# Reshaping a minibinder for bacterial OsmC

The starting design was a 65-residue minibinder that laid its third helix across strands of the bacterial osmotically inducible protein OsmC. None of these binders was made or assayed; their structures and changes in binding are all predictions.

Target sequence: MRVTLNRVNTKVHFRAENEDGNTMDIDGSPAIGGENRGFRPMQALLASLAGCSVMDLVSIIEKQRMTLKDIQIQVDGQRADSTPSVFTAIHLHYILRGQLIPEKVERAVELAVKKYCSVGAMLEHSVTITYDYEIKED

Starting design: GIEGITEREVAAMSDAALKALYKRARRENAALPKSEPAYYPLVRLAFVAMRELKRRGVKHNKEYH

Predicted starting complex, target first:
């Protein structure tokens, strides 16, 4: 697996490209020398954790013959005051809509986050990962 | 300990008290092993405080990459 980052301005705006030609913009805020043209690196990490977990969650829900109509994930991270300012805790809040059985959803979220998520498995030794969910009516 | 502070109590705090709570919860949590009963409640309290500070538009972190 390879990604390539190219600087696209004279500051710190980079564009990452995967082997399929898909792109992601990375930048900083003006306070840290950027122009707000993309995700900060640590925001991209939060998105990677949520994205990895949700792919597993969708697969589990489908295998259990539930219908997932919509999903949103709100991800919050706490960072150490030290340098480097690492994540010490990350919380995932899943908001689901569909024809869903609460007991099956609870188990599916647990499995997705704690057992199957590769990004979560890489982080769990240094980052406290917590989660919850809510099921909204159609 | 502070780990018993509720979301309702957080919502009633001044901005200054809430910022102090956020810093204290993280400091106390960092000093505990995960096996301590207060560990996860302090993680939760820090998130509750952080969400309320964000809702108020109160700056509480340095700018990072």
């Amino acid at each position: 697996m390879r990604v390539t980052l190219n600087r696209v301005n004279t500051k710190v705006h980079f564009r990452a490209e995967n082997e399929d030609g898909n792109t992601m913009d990375i930048d900083g805020s003006p306070a840290i020398g950027g122009e707000n043209r993309g995700f900060r690196p640590m925001q991209a990490l939060l998105a990677s954790l949520a994205g990895c977990s949700v792919m597993d969650l969708v697969s589990i829900i489908e295998k259990q013959r539930m219908t997932l109509k919509d999903i949103q994930i709100q991800v919050d991270g706490q960072r150490a005051d030290s340098t480097p300012s690492v994540f010490t805790a990350i919380h995932l809040h899943y908001i689901l809509r569909g024809q869903l059985i609460p007991e099956k959803v609870e188990r599916a979220v647990e499995l997705a986050v704690k057992k199957y998520c590769s990004v979560g498995a890489m982080l769990e030794h240094s980052v406290t990962i917590t989660y919850d969910y809510e099921i909204k009516e159609d | 300990g502070i780990e018993g502070i509720t979301e309702r109590e957080v919502a009633a705090m001044s901005d200054a008290a809430l910022k102090a709570l956020y810093k204290r919860a993280r400091r106390e949590n960092a000093a505990l092993p995960k096996s301590e009963p207060a560990y996860y409640p302090l993680v939760r309290l820090a998130f509750v405080a952080m969400r309320e500070l964000k809702r108020r538009g109160v700056k509480h972190n340095k700018e990072y990459h």

On that helix, Phe47 covered a patch of the target's strands, with Tyr39 and Tyr40 to one side and Met50 and Lys54 to the other. From the binder's second helix, Arg26 reached the target's Asp81, while the binder's C-terminal tail lay beside the target's Arg40 and Arg79. Each design was built on the best so far, called the working design, and compared with it.

## Gly47, Arg54, Pro63 and Lys64

The first design put glycine in place of Phe47, arginine in place of Lys54, proline in place of Glu63 and lysine in place of Tyr64. The old helix residues touched the target's Asp76, and the tail pair its Arg40 and Arg79. Predicted affinity fell, and no reliable pose emerged. Losing the Phe47 ring may have mattered, but the swaps could not be judged separately.

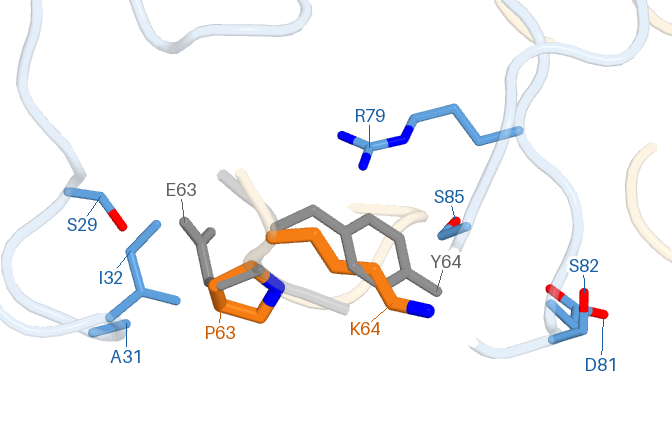
Lysine in place of Tyr64 and proline in place of Glu63, with old side chains gray, new ones orange, and target residues including Ser29 and Arg79 blue. Only one of the repeated predictions is pictured each time, with dashes for its possible hydrogen bonds; some don't hold up in repeat predictions, and the text doesn't count them.

## His39, Phe40 and Ala47

Histidine in place of Tyr39 and phenylalanine in place of Tyr40 altered two neighbors of the target's Thr128, while alanine in place of Phe47 shortened the side chain covering its strands. The combination was expected to hurt binding. Its placement was uncertain, though a missing ring at position 47 was again a suspect.

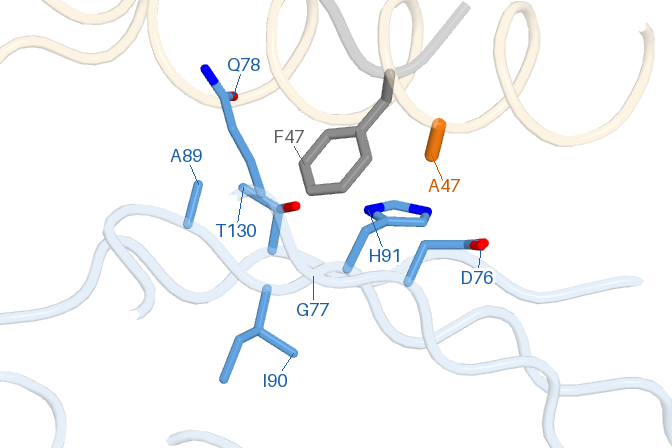
Alanine in place of Phe47, by target Asp76, Gln78 and His91.

## Asp64

Aspartate went in place of Tyr64, which had rested against the target's Arg79 and Ser85. Predicted affinity rose, making this the working design. Asp64 formed a salt bridge with target Arg79 and a backbone hydrogen bond to target Arg40, and the backbones of binder His65 and target Met42 paired. A negative charge probably suited these arginines better than a ring did.

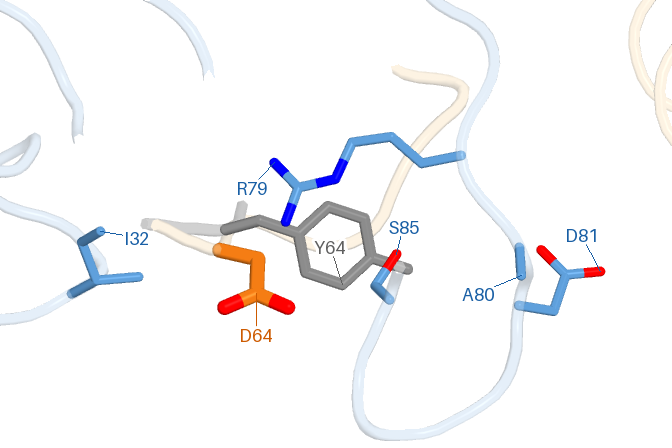
Aspartate in place of Tyr64, by target Arg79 and Ser85.

## Glu46

Glutamate in place of Ala46 enlarged a third-helix residue that only grazed the target's Gln78. Predicted affinity fell. With no dependable pose, crowding by the longer, charged side chain remained a guess.

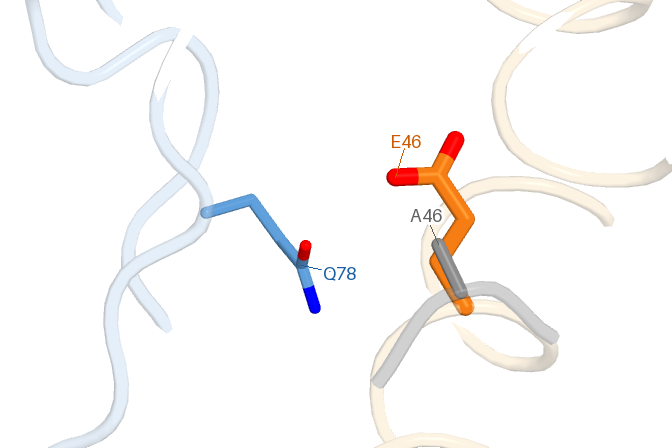
Glutamate in place of Ala46, by target Gln78.

## Gln51

Further along that helix, glutamine went in place of Arg51, a salt-bridge partner of the target's Asp76. The swap was expected to hurt. Gln51 still hydrogen-bonded to the aspartate, and binder Val43 gained packing against target Thr128, but these apparently did not repay the lost charge pairing.

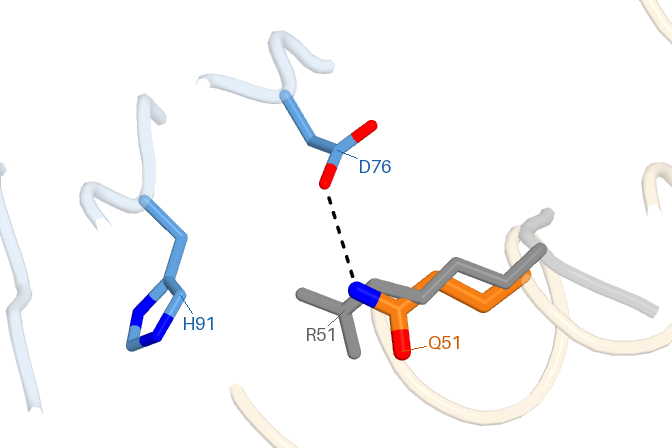
Glutamine in place of Arg51, by target Asp76 and His91.

## Asp36, Gln50 and Tyr64

This design had aspartate in place of Glu36, a loop residue without a steady partner; glutamine in place of Met50, which lay against target Asp76; and tyrosine in place of Asp64, which paired with target Arg79. Predicted affinity fell. Gln50 bonded to the backbone of target Gly77, but the salt bridges from binder positions 54 and 64 disappeared, a plausible cost.

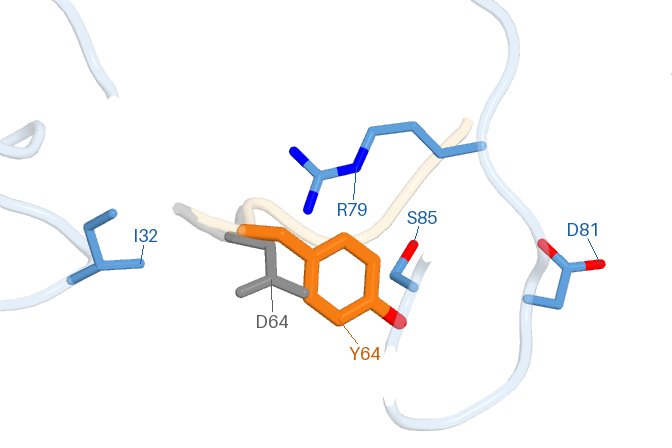
Tyrosine in place of Asp64, by target Arg79 and Ser85.

## Lys26, Asn34, Ser43 and Glu64

Lysine went in place of Arg26, asparagine in place of Lys34, serine in place of Val43 and glutamate in place of Asp64. The old residues had respectively paired with the target's Asp81, brushed its Glu124, bonded to its Gln78 and paired with its Arg79. Predicted affinity fell sharply. No trustworthy pose was available to explain why.

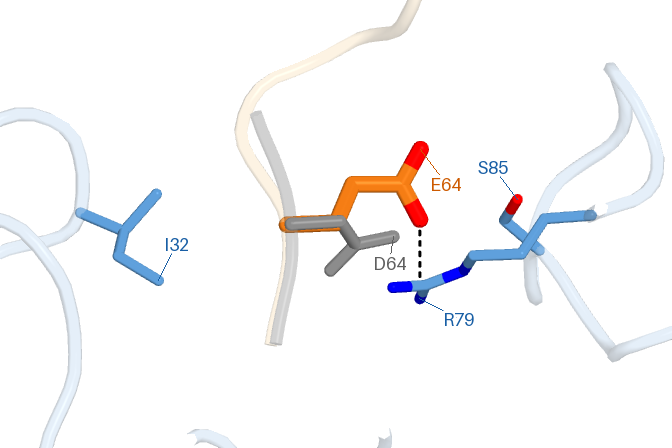
Glutamate in place of Asp64, by target Ile32 and Arg79.

## Val26, Asp63, Tyr64 and Tyr65

Valine in place of Arg26, the partner of target Asp81, accompanied aspartate in place of Glu63 and tyrosine in place of both Asp64 and His65. Those tail residues had engaged the target's Arg40, Met42 and Arg79. The set was expected to hurt, and its pose was unresolved. A bulkier, less acidic tail may have contributed.

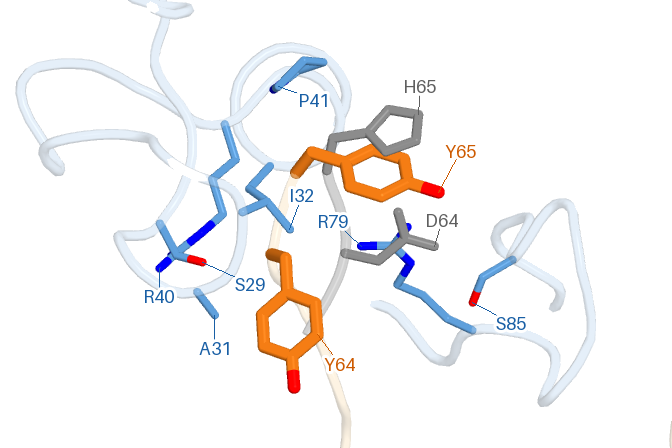
Tyrosines in place of Asp64 and His65, by target Arg40, Pro41 and Arg79.

## Arg54, Gln61 and Asp65

Next came arginine in place of Lys54, which paired with target Asp76; glutamine in place of Asn61, which had no steady partner; and aspartate in place of His65, which touched target Pro41 and Met42. Predicted affinity rose, and all three were carried forward.

Arg54 preserved the salt bridge. Gln61 hydrogen-bonded to the backbone of target Gly77 and Arg79, while Asp65 kept the bond to target Met42 and added a salt bridge to that arginine. Binder Glu63 let go of target Ser29 and Ala31. Glutamine's longer reach and the extra acid probably helped, although neither was tried alone.

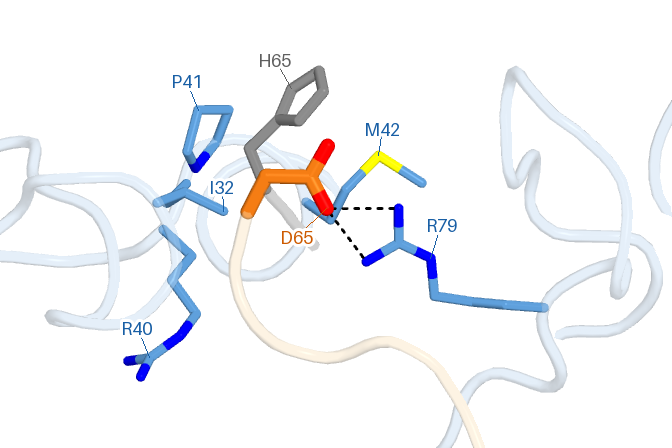
Aspartate in place of His65, by target Met42 and Arg79.

## His39

Histidine went in place of Tyr39, which hydrogen-bonded to the target's Thr128. Predicted affinity fell. His39 both bonded to and leaned on that threonine, so the contacts did not explain the decline.

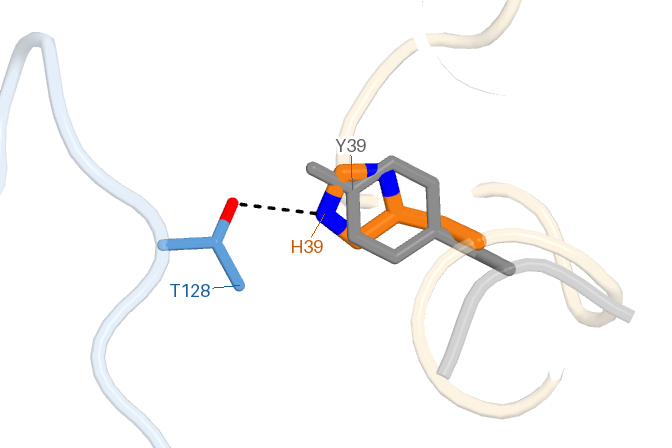
Histidine in place of Tyr39, by target Thr128.

## Val26

Valine in place of Arg26 removed a side chain that touched the target's Gln78, bonded to its Arg79 backbone and paired with its Asp81. This was expected to hurt. Valine retained only the Gln78 contact, and new packing elsewhere apparently could not offset the lost polar interactions.

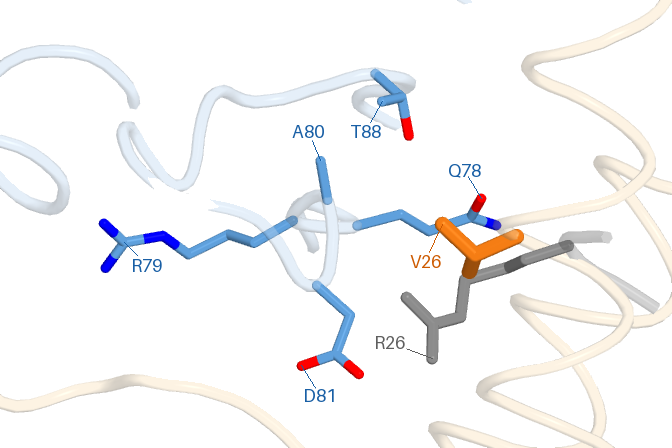
Valine in place of Arg26, by target Gln78, Arg79 and Asp81.

## Phe22, Leu47, Asp63 and Ala64

Phenylalanine went in place of Tyr22, which skimmed target Gln78, and leucine in place of Phe47 on the strand patch. The tail took aspartate in place of Glu63, bonded to target Arg40, and alanine in place of Asp64, by now settled against target Ser29 and Ile32. Predicted affinity fell. Asp63 formed a salt bridge with target Arg40, but Leu47 reached only target Asp76 and His91, and Ala64 lacked the bonds to target Ser29. Either loss could have mattered.

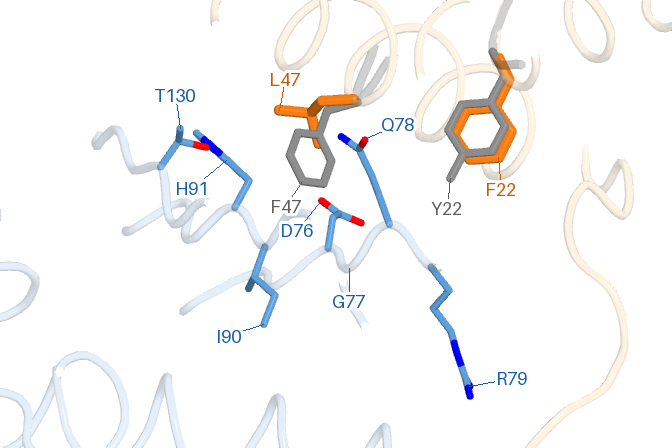
Leucine in place of Phe47 and phenylalanine in place of Tyr22, by target Asp76, Gln78 and His91.

## Gly46

Glycine in place of Ala46 removed a methyl group that scarcely met the target's Gln78. Predicted affinity rose, and the swap joined the working design. Gly46 itself made little contact, but binder Tyr22 now packed against target Gln78, and binder Tyr39 against target Thr128. Glycine usually destabilizes helices, yet here it may have let its neighbors settle closer, consistent with the poorer showing of the larger glutamate.

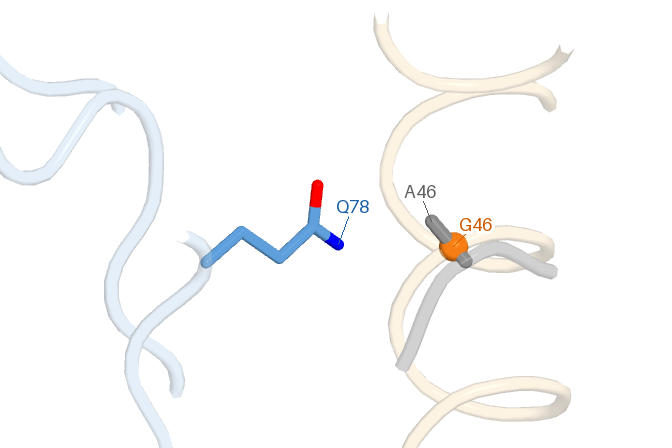
Glycine in place of Ala46, by target Gln78.

## Met26, Arg47 and Asn54

Methionine in place of Arg26, arginine in place of Phe47 and asparagine in place of Arg54 changed the central ring and partners of target Asp81 and Asp76. Predicted affinity fell steeply. The binder shifted, with Arg47 pairing with target Asp132 and Met26 meeting target Thr130. Removing several anchors together probably undid the original fit.

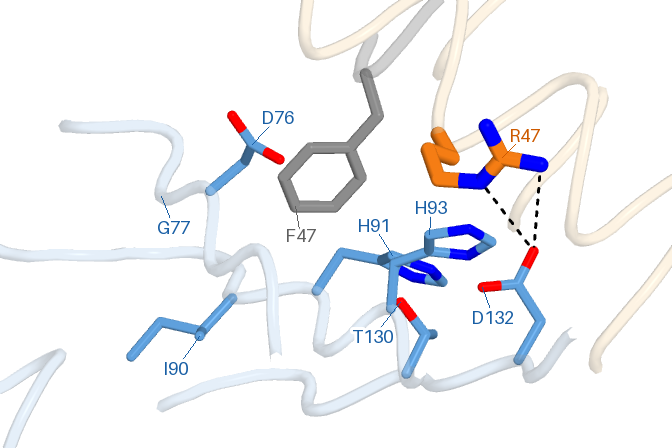
Arginine in place of Phe47, by target His91, His93 and Asp132.

## Phe21, Val26, Ser29 and His39

Phenylalanine in place of Leu21 and serine in place of Asn29 changed second-helix residues with no steady target contact. With them came valine in place of Arg26, the partner of target Asp81, and histidine in place of Tyr39, the partner of target Thr128. Predicted affinity rose, and all four were kept.

Val26 lay against target Gln78, which the binder's new Ser29 brushed, and His39 held target Thr128. Phe21 remained unengaged. Binder Lys23 took over the salt bridge to target Asp81, and binder Ala30 met target Thr88, although binder Arg51 lost its bridge. Val26 and His39 had each been unfavorable alone, so their effects probably depended on their surroundings, perhaps including Lys23's new role.

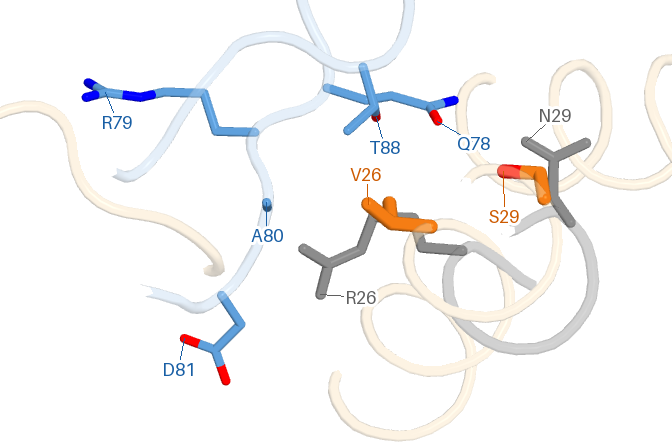
Valine in place of Arg26 and serine in place of Asn29, by target Gln78, Asp81 and Thr88.

## Glu65

Glutamate in place of Asp65 lengthened the residue holding the target's Met42 and Arg79. The swap was expected to hurt. Both interactions survived, but binder Lys62 no longer lay against that arginine, suggesting that the shorter acid fitted the tail better.

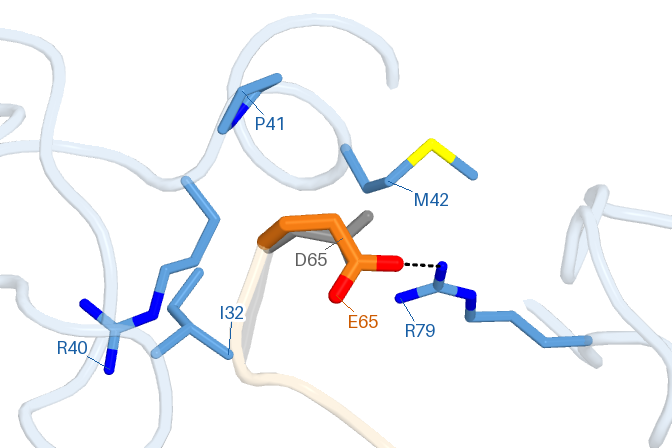
Glutamate in place of Asp65, by target Met42 and Arg79.

## Thr63

Threonine went in place of Glu63, whose backbone bonded to the target's Arg40. Predicted affinity was essentially unchanged, and the working design kept glutamate. Thr63 made the same bond, which presumably depended little on the side chain.

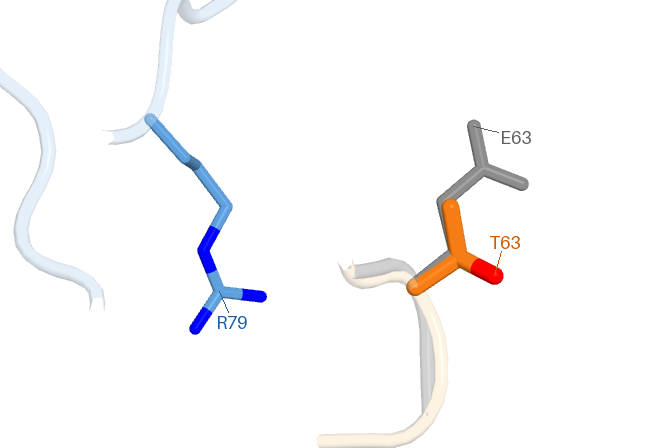
Threonine in place of Glu63, by target Arg79.

## Lys26, Gln50, Asp54 and Tyr64

This design put lysine in place of Val26, glutamine in place of Met50, aspartate in place of Arg54 and tyrosine in place of Asp64. The old helix residues had covered target Gln78 and Asp76, while Asp64 held target Ser29. A large fall in predicted affinity followed. Lys26 paired with target Asp81, but binder Lys23 lost that bridge, Asp54 found no steady partner and Tyr64 made only glancing contacts. An acid near target Asp76 and a loosened tail were plausible causes.

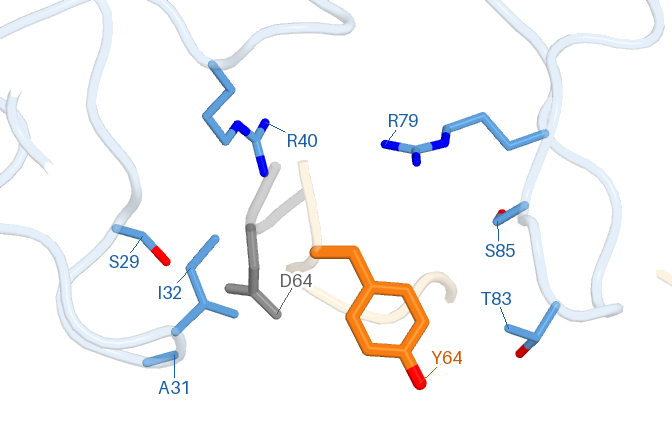
Tyrosine in place of Asp64, by target Ser29, Ile32 and Arg79.

## Arg23, Gln40 and Asn62

Arginine went in place of Lys23, glutamine in place of Tyr40 and asparagine in place of Lys62. The old residues touched the target's Asp81, its Thr128 and Thr130, and its Arg79, respectively. Predicted affinity held about level, and the swaps were not kept. Arg23 and Gln40 made only faint contact, while Asn62 held target Arg79 without lysine's like charge. Less repulsion may have balanced the losses.

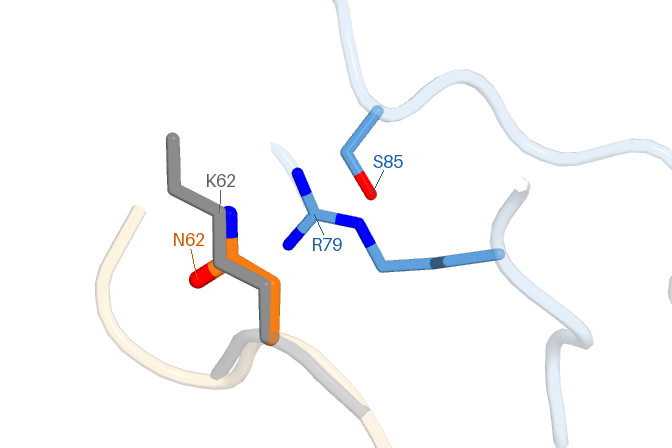
Asparagine in place of Lys62, by target Arg79 and Ser85.

## The accumulated swaps

The best design carried Phe21, Val26, Ser29, His39, Gly46, Arg54, Gln61, Asp64 and Asp65, and its predicted affinity was far above that of the start.

Final design: GIEGITEREVAAMSDAALKAFYKRAVRESAALPKSEPAHYPLVRLGFVAMRELRRRGVKHQKEDD

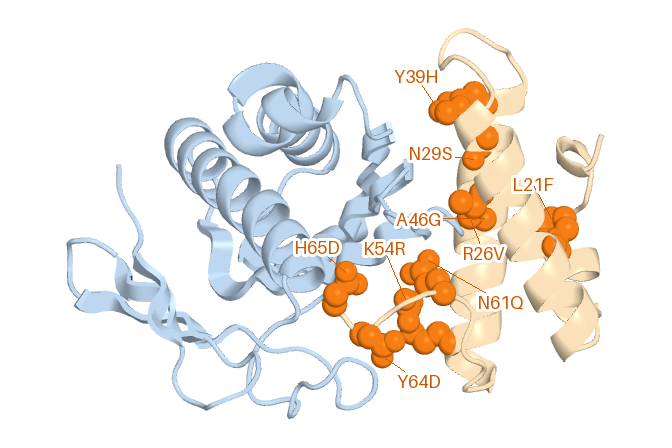
The final complex, with the target pale blue, the binder pale orange and side chains that differ from the start as orange spheres.

## What OsmC wanted from a binder

On the binder's third helix, the predictions favored phenylalanine at 47, covering the target's Asp76 to Gln78 and Ala89 to His91. Every design replacing it fared worse, though all carried other swaps too. They also favored glycine at 46, positive charges at 51 and 54 near target Asp76, and a hydrogen-bonding ring at 39 beside target Thr128. From the second helix, they preferred a basic partner for target Asp81, supplied by either Arg26 or Lys23.

In the binder's tail, the predictions favored glutamine at 61, reaching the target's backbone, and short acids at 64 and 65, near target Ser29 and Arg79; position 63 tolerated threonine. They argued against tyrosine at 64, glutamate at 46 or 65, and combinations that stripped away the central ring or the positive charges facing the target's aspartates.